Changing a nanobody against the acyl carrier protein AcpK

The target is the polyketide biosynthesis acyl carrier protein AcpK, from Actinomycetes.

Target sequence: MNEAEIFALIRAQLIEIVPEAADVEITLDHSMRDLGANSIDRMDVVITVQDELGIKVPNAELTRANDLRSLVELFSAHASAHA

Starting nanobody, numbered sequentially along the chain: EVKLVESGGGLVQPGGSLRLSCAASGGTSGDLLMGWYRQTPGKQRDLVADITRQGFTDYGDSVKGRFTISRDNTKNTVYLQMNSLKPEDTAVYYCARLDSRNVRYGYYEYDYWGQGTQVTVSS

Structure prediction before any mutation:
């Protein structure tokens, strides 16, 4: 799954959990926090995306990803390393 | 059964620092979210900071950049490092814990609350 597909997946899960996020055009420079996601919402998004990708990312890395670009790059790296 | 014990409150001068601790006695199963709220007389409890078991955090706008929430899962303890304290930070600080998602009308109902610790910022 390439980065564009991972971005689309994250966006879909974010909108499902935080419907008001759909009110703006979501970009890689946004953070989930700025789009209205609280700490539990952000946890839920990253857990669901990891399940969809079949990967497990260390929590310390997940909590350091402060925008969608960082999060996509992080998931892409782990998905590529996982066969 | 879970019991929350706050410590670290006290009197401090403006610009000073304090570190609050909240130790949870009991099992860690179900630990979804822990956080700090504060209350001044006649007002509602306001979010100061929260942290999920995984380490995701939120802060109230008035403390962002000055306060840091962290957790030590080996000690079942959550900390609030409070820097650059102002008189407006004077309040009773309460620890709270949510063990499972129990959202009603978009609100979380915390399962446990501590008894509170006083923080006073004054010359």
């Amino acid at each position: 799954m390439n980065e564009a597909e991972i971005f689309a997946l994250i966006r879909a899960q974010l909108i499902e959990i935080v419907p008001e996020a759909a009110d703006v055009e979501i970009t890689l420079d946004h953070s989930m926090r700025d789009l209205g996601a609280n700490s539990i919402d952000r946890m839920d998004v990253v857990i669901t995306v990891q399940d969809e990708l079949g990967i497990k990312v260390p929590n310390a890395e997940l909590t350091r990803a402060n925008d969608l670009r960082s999060l996509v790059e992080l998931f892409s790296a782990h998905a590529s390393a996982h066969a | 059964e879970v019991k929350l014990v706050e410590s670290g409150g006290g009197l401090v001068q403006p610009g000073g620092s304090l570190r609050l601790s909240c130790a949870a006695s009991g099992g860690t199963s179900g630990d979804l979210l822990m956080g700090w709220y504060r209350q001044t007389p006649g007002k509602q409890r306001d979010l100061v900071a929260d942290i999920t078991r995984q380490g995701f955090t939120d802060y109230g706008d008035s403390v962002k950049g000055r306060f840091t929430i962290s957790r030590d899962n080996t000690k079942n303890t959550v900390y609030l490092q409070m820097n650059s304290l102002k008189p407006e930070d004077t309040a009773v600080y309460y620890c709270a814990r949510l063990d499972s998602r129990n959202v009603r009308y978009g609100y979380y109902e915390y399962d446990y609350w501590g008894q509170g610790t006083q923080v006073t910022v004054s010359s």

Every structure here, and every gain, loss or lack of effect, is computed rather than measured.

What does F56Y, in the nanobody's CDR2, do to the starting design? Predicted affinity decreases, so the starting design remains the parent, the best design so far. Phe56 lies against the target's Ser39, Arg42, Met43, Val46, Leu62 and Thr63. Tyrosine's hydroxyl may be unwelcome on this partly hydrophobic patch, but the mutant has no reliable pose to inspect.

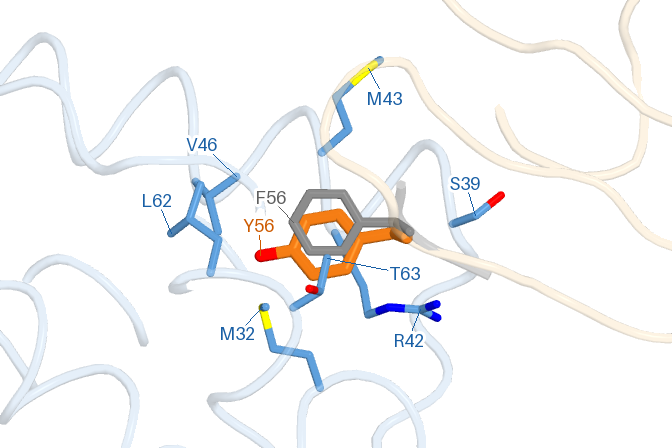
F56Y near the target's Arg42, Met43, Val46 and Leu62, with the old side chain gray, the new one orange and target residues blue. Here and below, any dashes link polar atoms that lie close in one sampled model; the text goes by what most predictions agree on, which may be fewer bonds.

How do L33M in CDR1, T52V in CDR2 and Y105R in CDR3 fare together? The mutant is a better predicted binder and becomes the parent. Met33 still touches the target's Ile40, and Val52 keeps threonine's contacts with the target's Ser39, Ile40 and Met43. Where Tyr105 has no steady partner, Arg105 forms salt bridges with the target's Glu20 and Asp41 and rests against its Val18. Elsewhere, the binder's Gln54 reaches the target's Ile47, while Leu32 draws back from Ile40 and Met43. The new charge pairing is a plausible cause, though no change is tested alone.

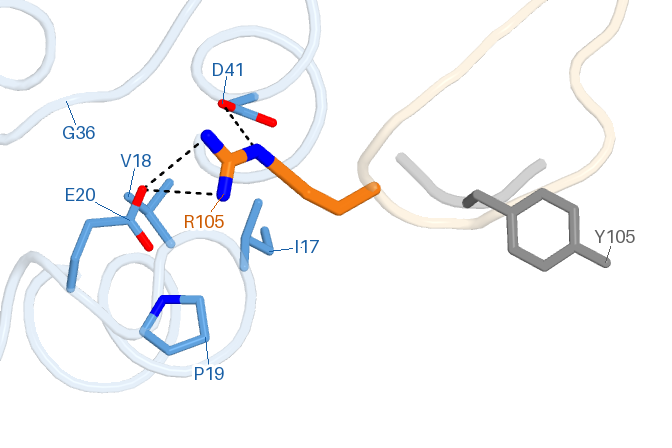
Y105R near the target's Val18, Glu20 and Asp41, with the old binder laid onto the new pose.

What follows from T57D and D58L in CDR2 with Y108L in CDR3? Predicted affinity decreases sharply. In the parent, Thr57 makes backbone hydrogen bonds with the target's Arg33 and Arg42, Asp58 forms salt bridges with the same arginines, and Tyr108 leans on the target's Ile40. Leucine cannot pair with a charge, which may contribute, but the mutant cannot be placed with confidence.

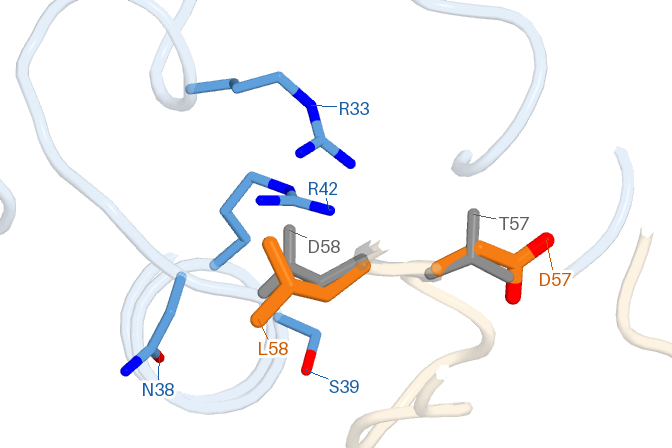
D58L and T57D near the target's Arg33 and Arg42, with the mutant laid onto the parent's pose.

What if L32Y in CDR1 is combined with F56W and T57D? This is a much poorer predicted binder, with an uncertain pose. The parent's Leu32 only grazes the target's Met43, whereas Phe56 and Thr57 are closely engaged. Tryptophan may be too large for the phenylalanine's site, although any of the changes could be responsible.

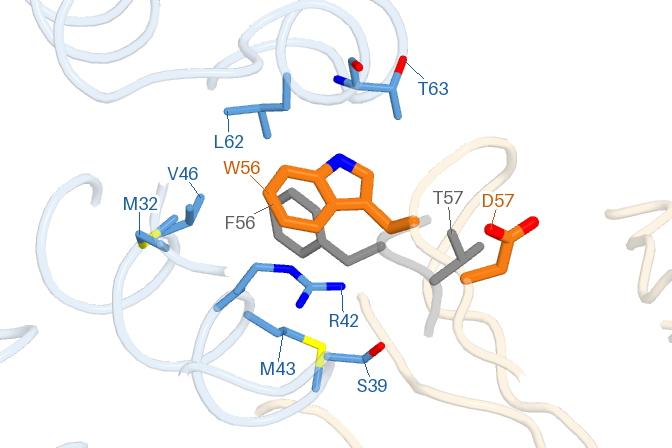
F56W and T57D with the target's Arg42, Met43, Val46 and Leu62.

How does CDR2 respond to G55S, F56R and D58E? There is a large decrease in predicted affinity, and no dependable pose. The parent's Gly55 just brushes the target's Thr63. Arg56 would bring a charge to the patch around the target's Met43, and Glu58 would lengthen the acid that meets the target's arginines. Either could disturb the fit.

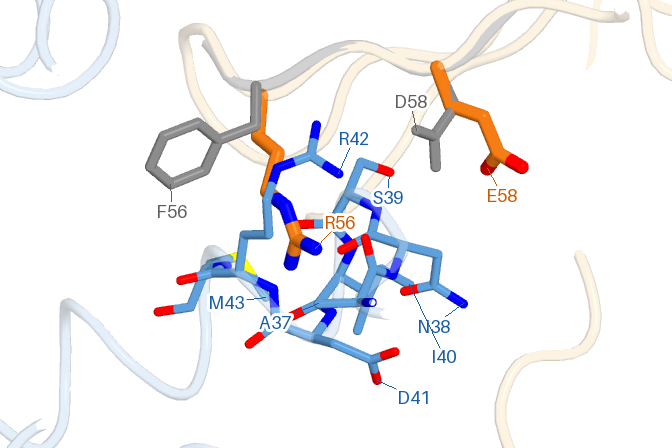
F56R and D58E near the target's Ser39, Arg42 and Met43, with the mutant laid onto the parent's pose.

What comes of V52T and D58E together with L98F in CDR3? The result is a far poorer predicted binder. In the parent, Val52 sits on the target's Ser39, Ile40 and Met43, and Leu98 hardly reaches that Ile40. Keeping a negative charge at position 58 is not enough to protect this combination, but without a trustworthy pose the cause stays open.

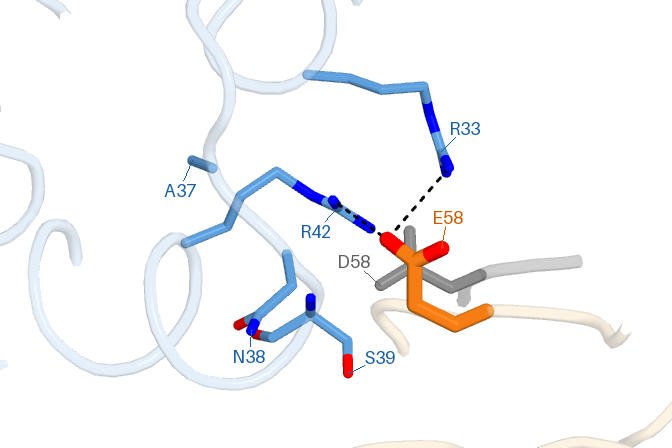
D58E beside the target's Arg33, Ser39 and Arg42.

What does D58S do by itself? Predicted affinity decreases. Ser58 keeps the hydrogen bond to the backbone of the target's Ser39 but loses the salt bridges to its Arg33 and Arg42. New hydrogen bonds, from Arg105 to the target's Ile17 backbone and from Tyr108 to its Asn38, do not compensate, which suggests that aspartate's charge matters.

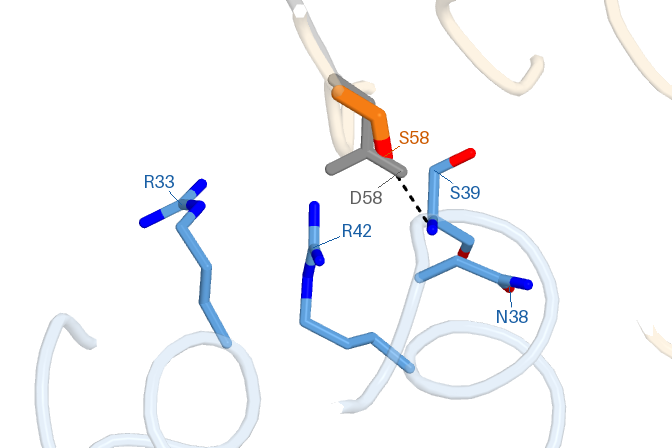
D58S with the target's Arg33, Asn38, Ser39 and Arg42.

How does Q54L, in CDR2, compare with the parent? Predicted affinity increases greatly, and this mutant becomes the parent, retaining Met33, Val52 and Arg105. Gln54 lies against the target's Met43, Ile47 and Asn59; Leu54 keeps Met43 and Asn59 and trades Ile47 for Leu62. A nonpolar side chain probably suits this surface better than an amide, extending the hydrophobic contact made by the binder's Phe56.

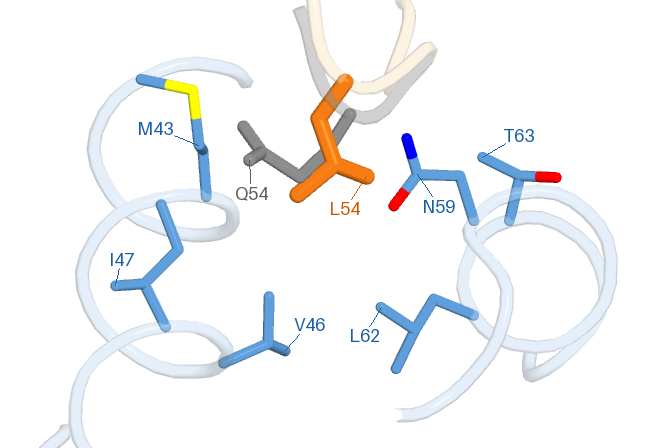
Q54L among the target's Met43, Ile47, Asn59 and Leu62.

What is the effect of D58F? It gives a much poorer predicted binder. Phe58 loses the salt bridges and only skims the target's Ser39, while the binder's Phe56 loses contact with the target's Leu62. The ring apparently offers the arginines no substitute for a carboxylate.

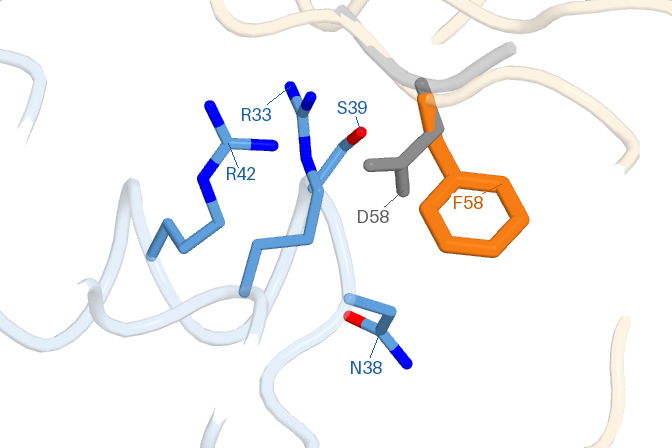
D58F near the target's Arg33, Ser39 and Arg42.

Where do L54I, F56W and D58Q lead? Predicted affinity decreases steeply, and the pose is unresolved. Isoleucine moves the branch point of a side chain facing the target's Met43 and Leu62, tryptophan enlarges the ring beside it, and glutamine removes the charge facing the target's arginines. Their effects cannot be separated.

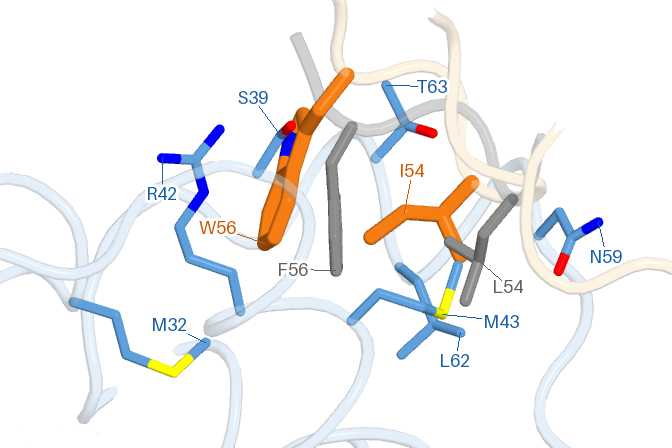
F56W and L54I with the target's Met43, Asn59 and Leu62.

What happens with D50G in CDR2? The mutant is a poorer predicted binder. Asp50 hydrogen bonds to the target's Ser39, whereas glycine makes no lasting contact. The binder's Asp58 picks up a hydrogen bond to that serine, but this seems an incomplete replacement.

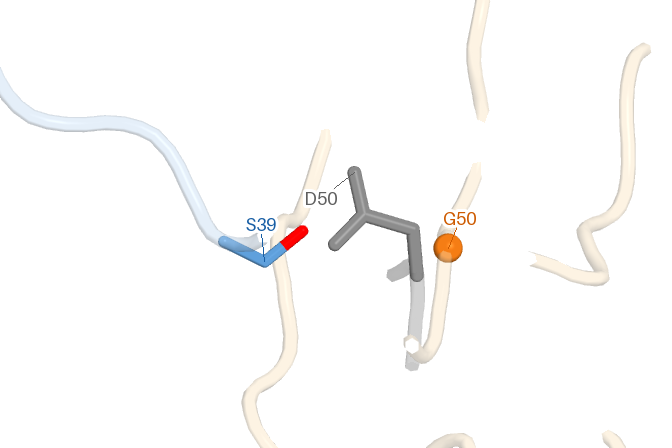
D50G beside the target's Ser39.

How do D50L, F56Y and D58N perform as a set? Predicted affinity decreases by a wide margin. Leu50 cannot supply the side-chain hydrogen bond to the target's Ser39, Tyr56 adds a hydroxyl, and Asn58 has roughly aspartate's shape without its charge. All may contribute, but no convincing pose emerges to confirm this.

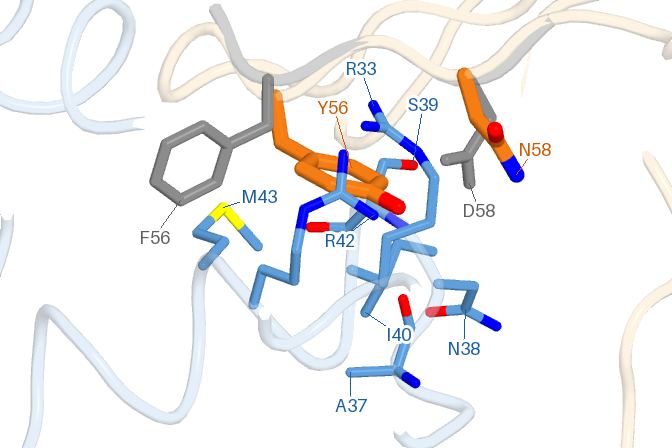
F56Y and D58N near the target's Arg33, Arg42 and Met43, with the mutant laid onto the parent's pose.

What does R104G do in CDR3? Predicted affinity is about unchanged, and the parent is kept. Neither Arg104 nor Gly104 touches the target consistently, which probably explains the tolerance. The neighboring Arg105 loses a hydrogen bond to the backbone of the target's Gly36 at little apparent cost.

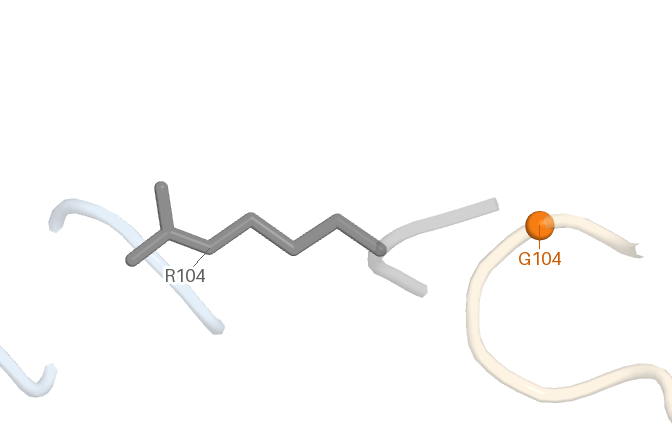
R104G, with the old binder laid onto the new pose and no target residue close enough to draw.

What results from the reversions M33L and V52T plus R101D in CDR3? This mutant is a poorer predicted binder. Leu33 and Thr52 touch the same target residues as Met33 and Val52. Arg101's salt bridge to the target's Asp44 disappears, as does Arg105's to its Glu20, and Leu54 shifts from the target's Leu62 to Ile47. Lost charge pairing is a reasonable explanation, though the reversions may share the blame.

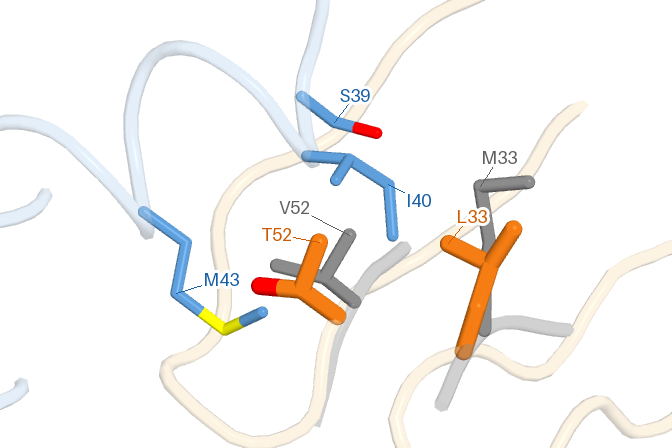
V52T and M33L with the target's Ser39, Ile40 and Met43.

What about F56Y, D58W and R101H? Predicted affinity decreases. Tyr56 keeps much of phenylalanine's footprint but loses the target's Ser39 and Leu62. Trp58 scarcely meets the target's arginines, His101 gives up the salt bridge to its Asp44, and the binder's Lys64 comes near the like-charged Arg33 of the target. The contacts do not explain why the loss is milder than with D58F alone.

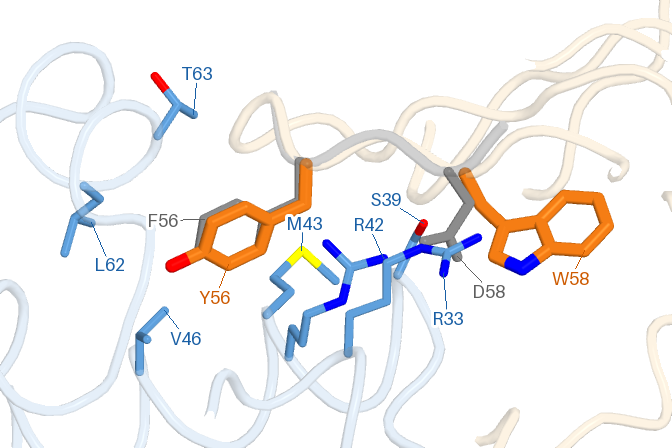
F56Y and D58W near the target's Arg33, Arg42, Met43 and Leu62.

How does D58H fare alone? It is a far poorer predicted binder. His58 makes only glancing contact with the target's Ser39, the salt bridges vanish, and Thr57 loses its backbone hydrogen bond with the target's Arg33. Histidine's bulk and lack of negative charge are the likely reasons.

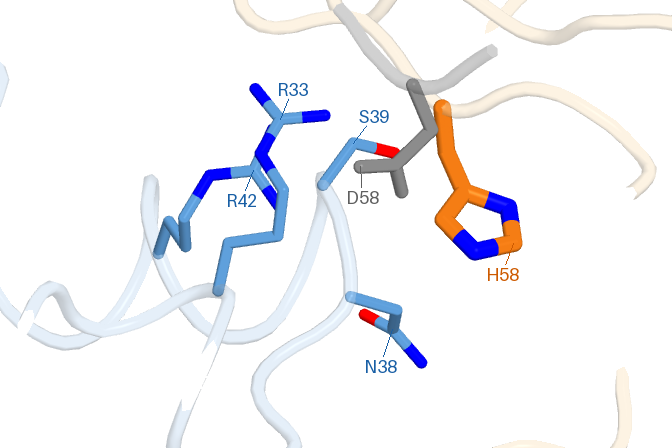
D58H beside the target's Arg33, Ser39 and Arg42.

What does D58Y bring? A large decrease in predicted affinity follows. Tyr58 only brushes the target's Ser39, and its hydroxyl recovers none of aspartate's polar contacts. As with D58S, D58F and D58H, the binder's Tyr108 gains a hydrogen bond to the target's Asn38, evidently too little to offset the loss.

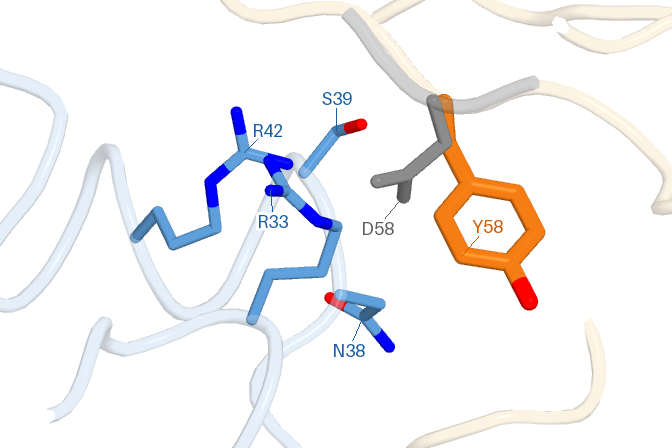
D58Y with the target's Arg33, Asn38, Ser39 and Arg42.

How do V52L, F56L and R101Y work together? They make a much poorer predicted binder with no reliable placement. Leu52 adds bulk where valine meets the target's Ile40 and Met43, Leu56 replaces a broad aromatic face, and Tyr101 cannot form a salt bridge with the target's Asp44. Which matters most is unclear.

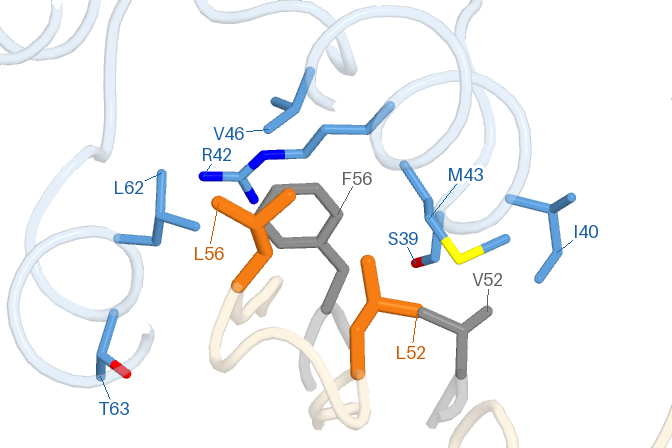
F56L and V52L near the target's Ile40, Met43, Val46 and Leu62.

What is the outcome of L54H? Predicted affinity decreases greatly. His54 touches the target's Met43, Ile47 and Asn59, as glutamine does, and misses Leu62. This supports the inference that the position favors a nonpolar side chain able to reach the target's Leu62.

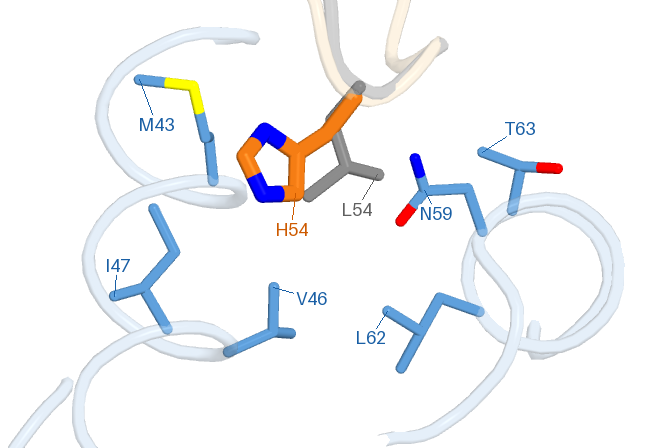
L54H among the target's Met43, Ile47, Asn59 and Leu62.

The best design overall carries L33M, T52V, Q54L and Y105R. It is a far better predicted binder than the starting nanobody, and its interface is modelled with confidence.

Final sequence: EVKLVESGGGLVQPGGSLRLSCAASGGTSGDLMMGWYRQTPGKQRDLVADIVRLGFTDYGDSVKGRFTISRDNTKNTVYLQMNSLKPEDTAVYYCARLDSRNVRRGYYEYDYWGQGTQVTVSS

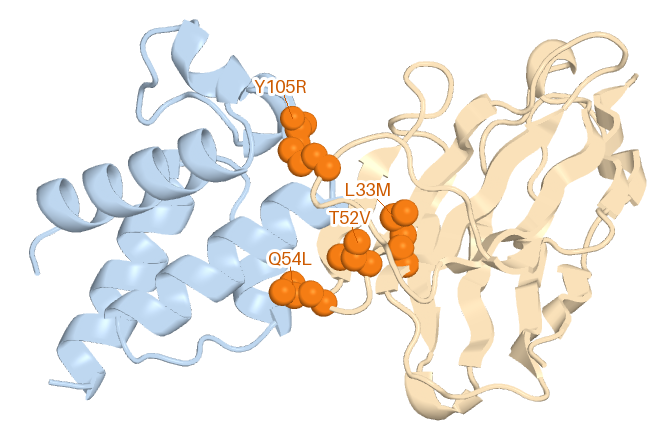
The whole final complex, with the target pale blue, the binder pale orange and the side chains that differ from the start as orange spheres.

Against AcpK, the predictions favor a CDR2 that covers the hydrophobic surface around the target's Met43 and Leu62. Leucine at binder position 54 is clearly preferred to glutamine or histidine. Phenylalanine at 56 is preferred to tyrosine, and its other replacements, tried only in combinations, also accompany losses. The binder's Met33, Val52 and Tyr108 cover the target's Ile40, though their separate contributions are untested.

Around this core, the predictions favor complementary polar groups. The binder's Asp58 pairs with the target's Arg33 and Arg42, supported by backbone hydrogen bonds at Thr57, and Asp50 hydrogen bonds to the target's Ser39. In CDR3, Arg101 meets the target's Asp44 and Arg105 meets its Glu20 and Asp41, although the evidence for both comes from combined changes. Binder position 104 tolerates glycine. The changes to avoid are replacing Asp58, especially with a bulky ring, stripping away the Asp50 side chain, and putting polar groups at positions 54 or 56.